# Design review: a minibinder for a HIT domain-containing protein

The target is a HIT domain-containing protein from a Deltaproteobacteria bacterium, possibly one domain of a longer chain. Its site comprised an exposed strand edge, neighbouring helices and surrounding loops.

Target sequence: MWAPWRMELVSKGETPSGCIFCELPLERDDRKNLILGRTGRTFAMLNKYPYNNGHLMVIPRQHASDVHALSEGDYQELSEMLRVALRLVGRGYAPHGANLGMNLGRVAGAGIADHLHWHVVPRWGGDTNFMPVLTDTKVMVEHLNASWERLRPLFDAEYRRGAAVTSW

Starting 70-residue binder: MSVIVKIDGKEYEIPAGSLWIFIDKNKVYFVYVNEDGDYIKREVDKKDIKEDELLDKGFKFMREFLEKIQ

Folding the sequences together gives this model.
């Protein structure tokens, strides 16, 4: 199993105490936690097990497992950050395309999926069909620290006028 | 659970209960897989869709599919 956080949640069979998407933004160490940007209701972070360089997630601050549980304000901020992330990945990596994806509930594979998030996956011609649910067959080609250093300044520039974005 | 969806000659394993938007050179594909593994795929020419319409169209196609099977 390539998603260790998914195993931990499943094996406990509990509510999401220990949910990394709830906890990491509260630690106030964005470099360590690979957080790229924040708003009042959302944040973006790199995926630790990327399919391709620049693979990131856009995540509501609220722990919600069903898209219908998101308030209209949460949805709007999430959608806006997703569009920003897509644009900034385009700027930082110049990919040939992108895949955007969201698990919409518990039946979508459990684990950390109980906290909704959108994936942004940059794509290049000749890359692999690598959306596996069970195994990670993709070797990361760029160190995560380098990815953070590439993208974080782009997110900072986008949200600079809203300095309160980083005041979490 | 997941299903295999072919998009532009490539096969993707897509989890049940997920919404995906595939953006390539000429096309945008919207794929929703429901909890039972039934799915839709919609293809739009990239020139006919703007970046700020992607999410709204994806959810529109999902809602239409859900209403049709209910």
């Amino acid at each position: 199993m390539w998603a260790p956080w998914r195993m931990e949640l499943v094996s406990k069979g509990e509510t999401p105490s220990g949910c990394i998407f709830c906890e990491l933004p509260l630690e106030r160490d964005d470099r360590k936690n690979l957080i790229l940007g924040r708003t009042g209701r959302t944040f973006a972070m790199l995926n630790k097990y990327p399919y391709n360089n620049g693979h990131l997630m856009v995540i509501p601050r609220q722990h919600a497992s069903d898209v219908h549980a998101l308030s209209e304000g949460d949805y709007q901020e999430l959608s806006e950050m997703l569009r920003v992330a897509l644009r900034l990945v385009g700027r930082g990596y110049a990919p040939h395309g992108a895949n955007l994806g969201m698990n919409l509930g518990r039946v979508a594979g459990a684990g950390i999926a109980d906290h909704l998030h959108w994936h942004v996956v940059p794509r290049w011609g000749g890359d692999t069909n690598f959306m596996p649910v069970l195994t990670d067959t993709k070797v990361m080609v760029e160190h995560l620290n380098a990815s953070w250093e590439r993208l974080r300044p782009l997110f900072d520039a986008e949200y600079r006028r809203g300095a309160a974005v980083t005041s979490w | 659970m997941s299903v295999i969806v072919k998009i532009d000659g490539k096969e993707y394993e897509i989890p049940a209960g997920s919404l995906w938007i595939f953006i390539d050179k000429n096309k945008v594909y919207f794929v929703y897989v429901n909890e039972d593994g039934d799915y839709i795929k919609r293809e739009v020419d990239k020139k006919d869709i703007k970046e700020d319409e992607l999410l709204d169209k994806g959810f529109k196609f999902m809602r239409e599919f859900l209403e049709k099977i209910q």

The binder's third strand paired with the target backbone at A98, L100, M102 and L104. Its helix lay against target V67, Y75, S79, L82, L86 and W118, while its second strand reached target R123, N129 and V133.

All structures and binding changes here were computed for each variant, not measured. Each step mutated the running best and was compared with it.

## Step 1: E51P

E51P brought a predicted gain and became the running best. In the binder's helix, glutamate had rested against target L86; proline instead met target R83, S167 and W168. Binder I23, V28 and K46 also gained contact with that tryptophan. Removing a charge beside a hydrophobic patch may have helped the target's tail settle there.

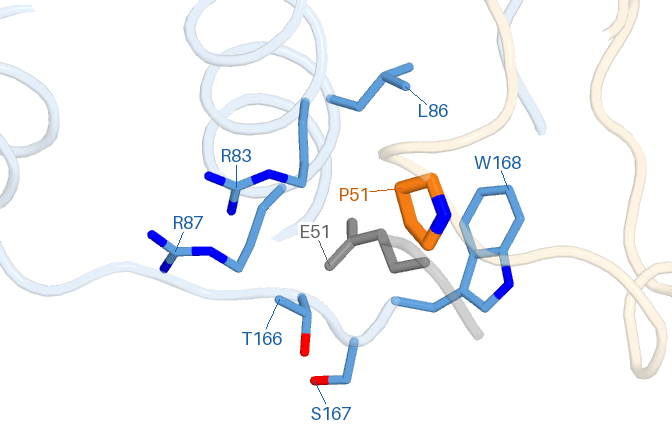
E51P near target R83, L86, S167 and W168, with the old side chain gray, the new one orange and target residues blue. Only one of the repeated predictions is pictured each time, with dashes for its possible hydrogen bonds; the text follows the consensus of the predictions, so the two can differ.

## Step 2: Y12V/E13P/F59Y

With Y12V/E13P/F59Y, computed binding went up, and all three were carried forward. On the binder's second strand, V12 traded tyrosine's hydrogen bond to target R123 for packing on target F130, and the previously uninvolved position 13 reached target P132. Binder I7 and F22 also joined F130.

In the helix, Y59 kept phenylalanine's contacts with target V67, Y75 and W118 and added a hydrogen bond to W118. Either region could have supplied the benefit.

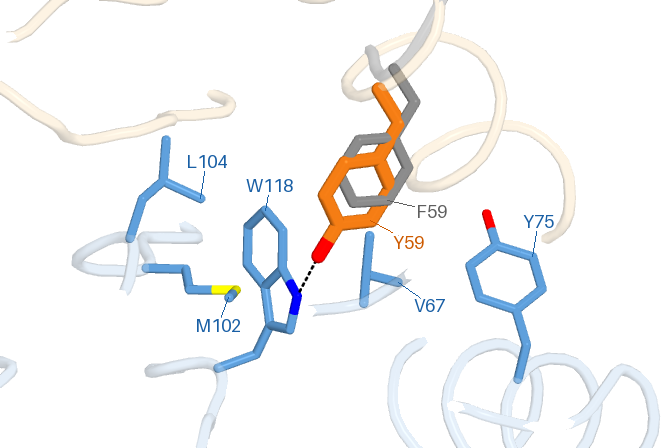
F59Y among target V67, Y75, M102, L104 and W118.

## Step 3: P13L/S18I/D52K

Predicted affinity fell sharply for P13L/S18I/D52K, which was dropped. No reliable pose emerged. Previously, binder P13 had touched target P132, helix residue D52 had met target T166, and S18, on the pairing strand, had skimmed target M102 to L104. Branched isoleucine may have crowded the pairing, but the other mutations could also have been responsible.

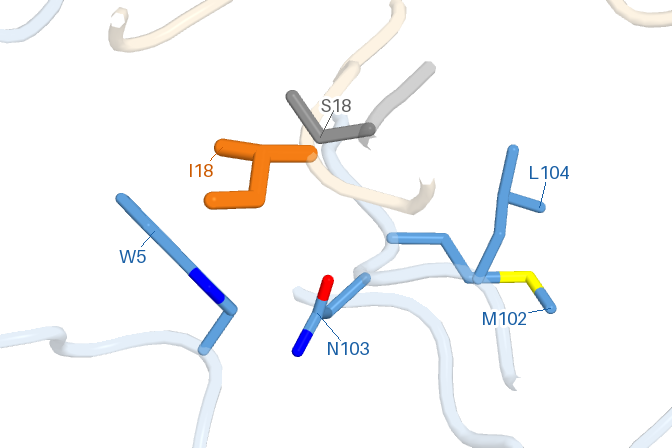
S18I beside target M102, N103 and L104, with the variant overlaid on the earlier pose.

## Step 4: I7F/I23H/D52L

I7F/I23H/D52L caused a large predicted loss and was discarded, its placement on the target uncertain. Binder I7 had contacted target F130, and D52 target T166. On the pairing strand, I23 had nestled among target L86, L100 and W168. Polar histidine probably suited that hydrophobic pocket poorly, though it was not tested alone.

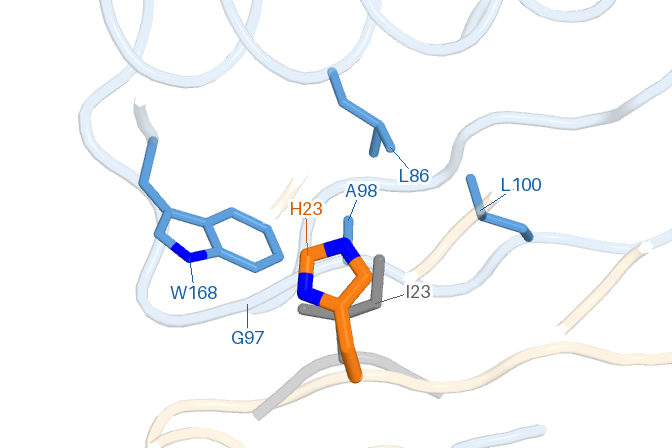
I23H near target L86, A98, L100 and W168.

## Step 5: D56V

D56V alone made the modelled interaction much weaker and was not kept. The binder's helical aspartate had packed against target Y75 and hydrogen-bonded to it. Valine, which has no polar side-chain group, held no steady contact, and binder M62 lost target L104. The aspartate thus appeared to help seat the helix.

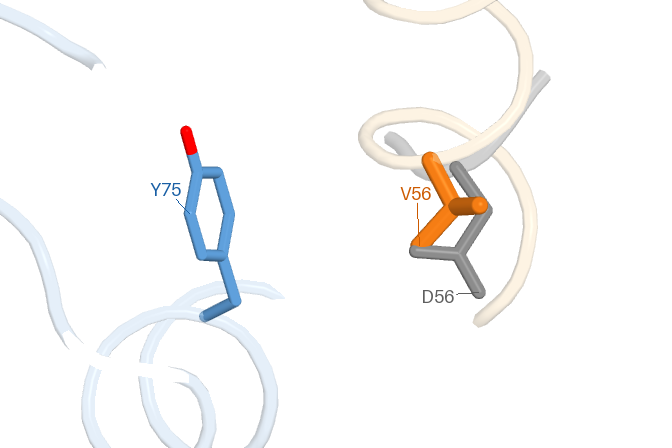
D56V beside target Y75.

## Step 6: E35A/D52F/L55F

Computed binding dropped steeply with E35A/D52F/L55F, leaving the running best in place. Binder loop position 35 lost a faint contact with target V107, and position 52 left target T166 to graze R83. Helix position 55 still met target Y75, L78, S79 and W118, but exchanged L82 for M102.

Binder Y59 turned to target H68, giving up Y75 and W118. The larger ring at 55 plausibly displaced it.

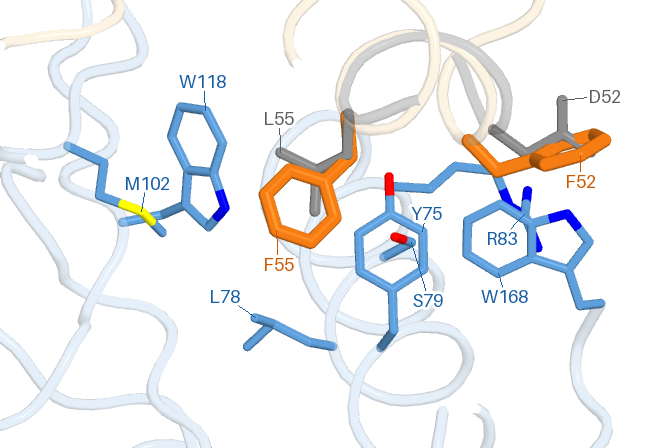
L55F and D52F near target Y75, S79, R83, M102 and W118.

## Step 7: K10N/A16E/P51K

Predicted binding was reduced by K10N/A16E/P51K, so the set was left behind. Binder N10 added target F130 to its strand's contact with T128, and loop position 16 stayed clear of the target. K51 kept only target R83, while binder I23, V28 and K46 lost target W168. A positive charge beside R83 may have unsettled this corner.

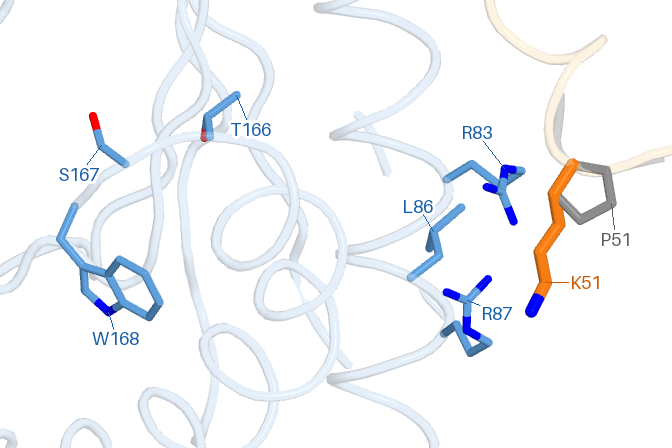
P51K near target R83, S167 and W168.

## Step 8: I14V/A16V/L55A

The modelled interaction got stronger with I14V/A16V/L55A, the new running best. Binder strand position 14 remained out of contact, and V16 just reached target N103. Leucine 55 had packed against target Y75, L78, S79, L82 and W118; alanine only brushed that surface.

Elsewhere, binder G17 gained a backbone hydrogen bond to target G105, E35 met G105 and K10 met target F130, although binder Y32 loosened from target L104 and D56 lost its backbone bond to target Y75. A smaller helix residue may have allowed the strand pairing to extend, but the valines could have contributed.

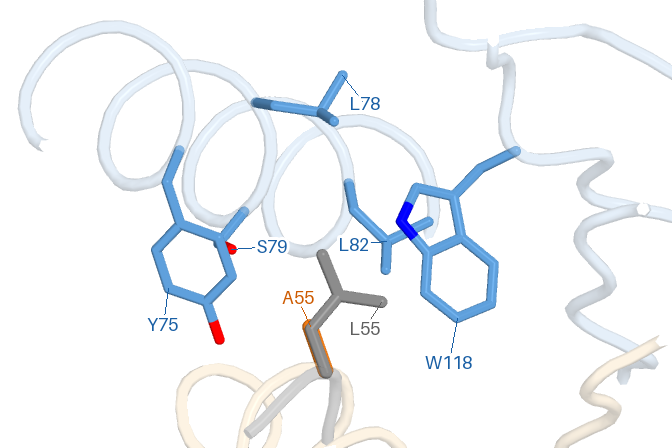
L55A facing target Y75, L78, S79, L82 and W118.

## Step 9: L19Y/F22L/E35R

L19Y/F22L/E35R lowered predicted affinity greatly and was rejected. On the pairing strand, binder Y19 kept target M102 and W118 and added L104, while L22 retained target N99 and F130. R35 lost glutamate's hydrogen bond to the backbone of target R106, and binder K10, P13 and K46 shed contacts. Repulsion from R106 or crowding by the tyrosine were possible causes.

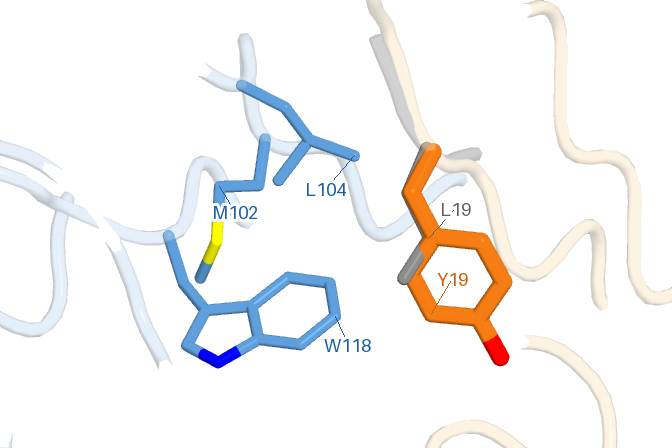
L19Y beside target M102, L104 and W118.

## Step 10: F22M

F22M left predicted binding essentially unchanged, and phenylalanine was retained. Methionine covered the same target residues, N99 and F130, suggesting that an aromatic ring was unnecessary. Binder I7 and K10 lost target F130, and P13 lost target M131, at no evident cost.

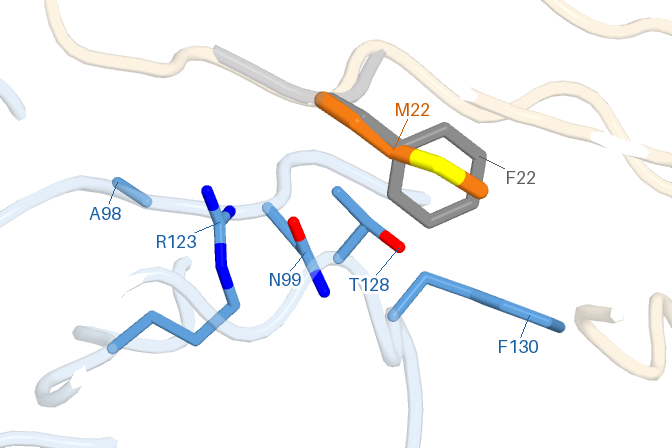
F22M near target N99 and F130.

## Step 11: S18P/Y32N/R63F

A large predicted loss followed S18P/Y32N/R63F, which gave no dependable pose and was abandoned. All three binder positions had made only light contact: S18 with target M102 to L104, Y32 on the fourth strand with L104, and helical R63 with H68. Proline may have distorted the pairing strand, or losing tyrosine may have weakened the binder's fold.

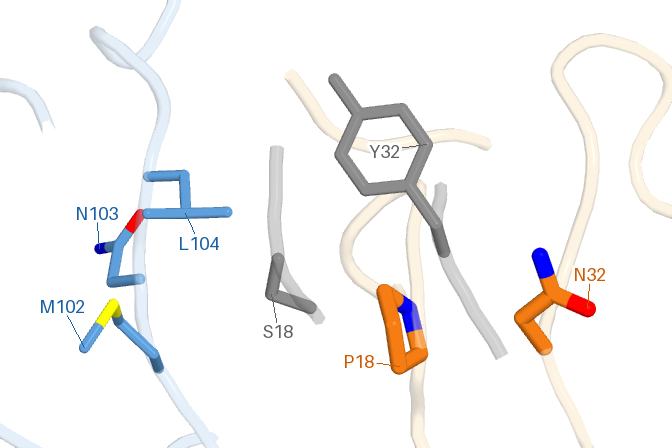
S18P and Y32N near target M102, N103 and L104, with the variant superimposed on the earlier pose.

## Step 12: P51A

Computed binding held about level with P51A, and the running best kept proline. Alanine retained target R83 but not T166, S167 or W168, and binder K46 lost its backbone bond to W168. Those particular contacts therefore seemed dispensable, and a small, uncharged residue sufficient.

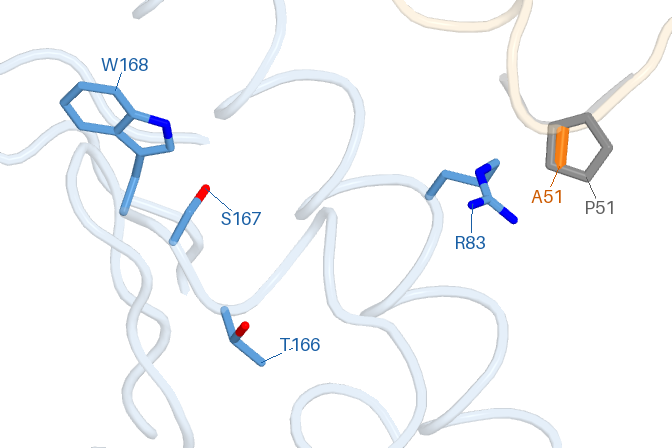
P51A near target R83, T166, S167 and W168.

## Step 13: I21Y

With I21Y, predicted affinity plunged, and isoleucine stayed. This binder residue had paired with the backbone of target L100 and packed against L100 and W118. The variant could not be placed with confidence, probably because tyrosine was too long and polar for this enclosed space.

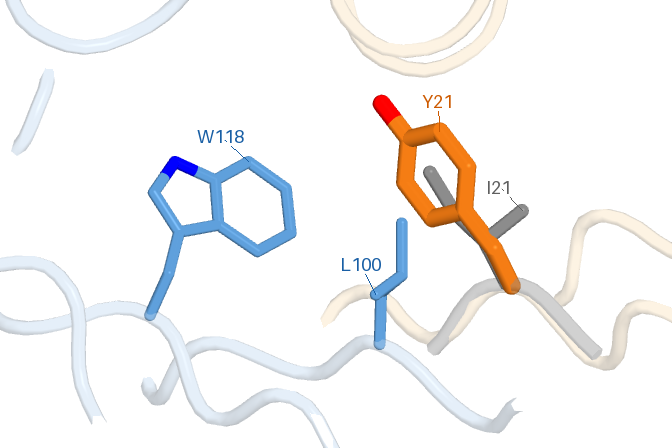
I21Y beside target L100 and W118.

## Step 14: K46L/P51T/L54W

K46L/P51T/L54W greatly weakened the modelled interaction and was set aside. Binder loop residue K46 and helix residues P51 and L54 had all touched target W168. Now L46 and T51 had no steady partners, W54 lay on target L86, and the pose shifted.

Binder V12, W20 and F22 gained target M131, but G17 lost target G105 and I23 lost W168. The bulky tryptophan may have forced the rearrangement.

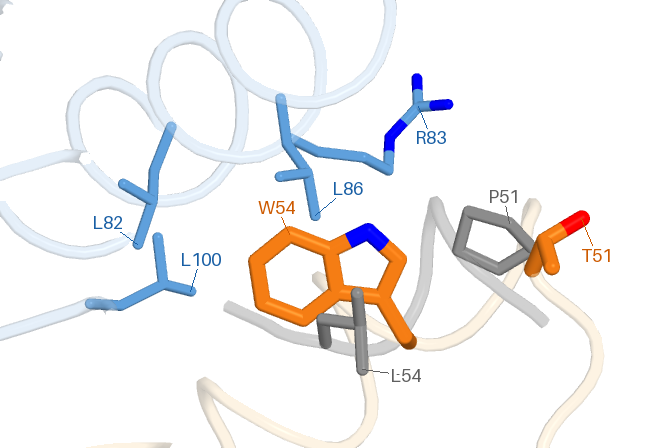
L54W and P51T near target L82, R83, L86 and L100, with the old binder laid onto the new pose.

## Step 15: L54R

Predicted binding was severely reduced by L54R, which was not adopted. Leucine had packed on target W168, whereas arginine only grazed target L86. Binder V28 also lost W168, and distant G17 and E35 lost target G105. A long, charged side chain in this hydrophobic corner seemingly disturbed the wider interface.

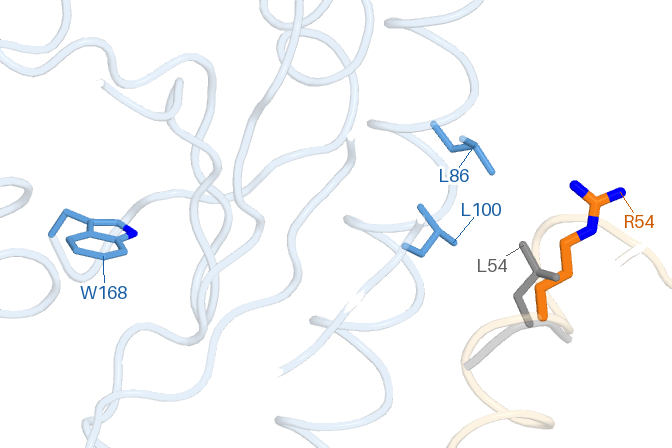
L54R near target L86, L100 and W168.

## Step 16: P13V/S18F/D52Y

Computed binding went far down with P13V/S18F/D52Y, and the running best stood. Binder P13 had touched target M131, S18 had skimmed target M102 to L104, and D52 had met target T166. Without a trustworthy pose, the cause remained open, though crowding at 18 would fit the earlier substitutions there.

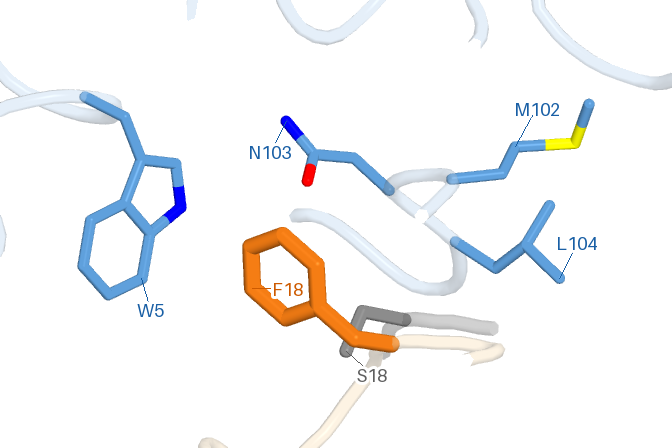
S18F beside target M102, N103 and L104.

## The final design

The best design came from step 8 and carried Y12V/E13P/I14V/A16V/E51P/L55A/F59Y. Its interface was confidently modelled, with predicted binding far above that of the start.

Final sequence: MSVIVKIDGKEVPVPVGSLWIFIDKNKVYFVYVNEDGDYIKREVDKKDIKPDELADKGYKFMREFLEKIQ

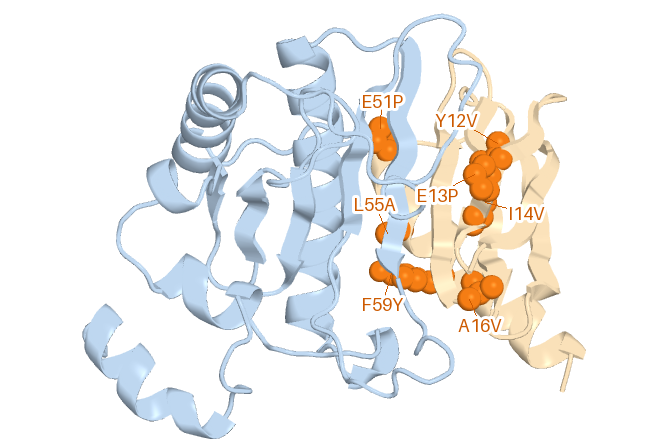
The final complex, with the target pale blue, the binder pale orange and mutated side chains as orange spheres.

## What this target wants

The predictions favored a binder strand, G17 to I23, paired with the target edge from A98 to G105. Single mutations supported a compact hydrophobic residue at binder 21 against target L100 and W118, leucine at 54 against target W168, and a hydrogen-bonding aspartate at 56 against target Y75. Phenylalanine or methionine served at binder 22, and proline or alanine at 51.

Less certainly, since the evidence came from combined mutations, they favored isoleucine at binder 23, a small residue at 55, tyrosine at 59 bonded to target W118, and nonpolar packing on target F130.

They disfavored tyrosine at binder 21, valine at 56, and arginine or possibly tryptophan at 54. Every variant that replaced binder S18 or D52 suffered a large predicted loss, so both merit caution, although neither was changed alone.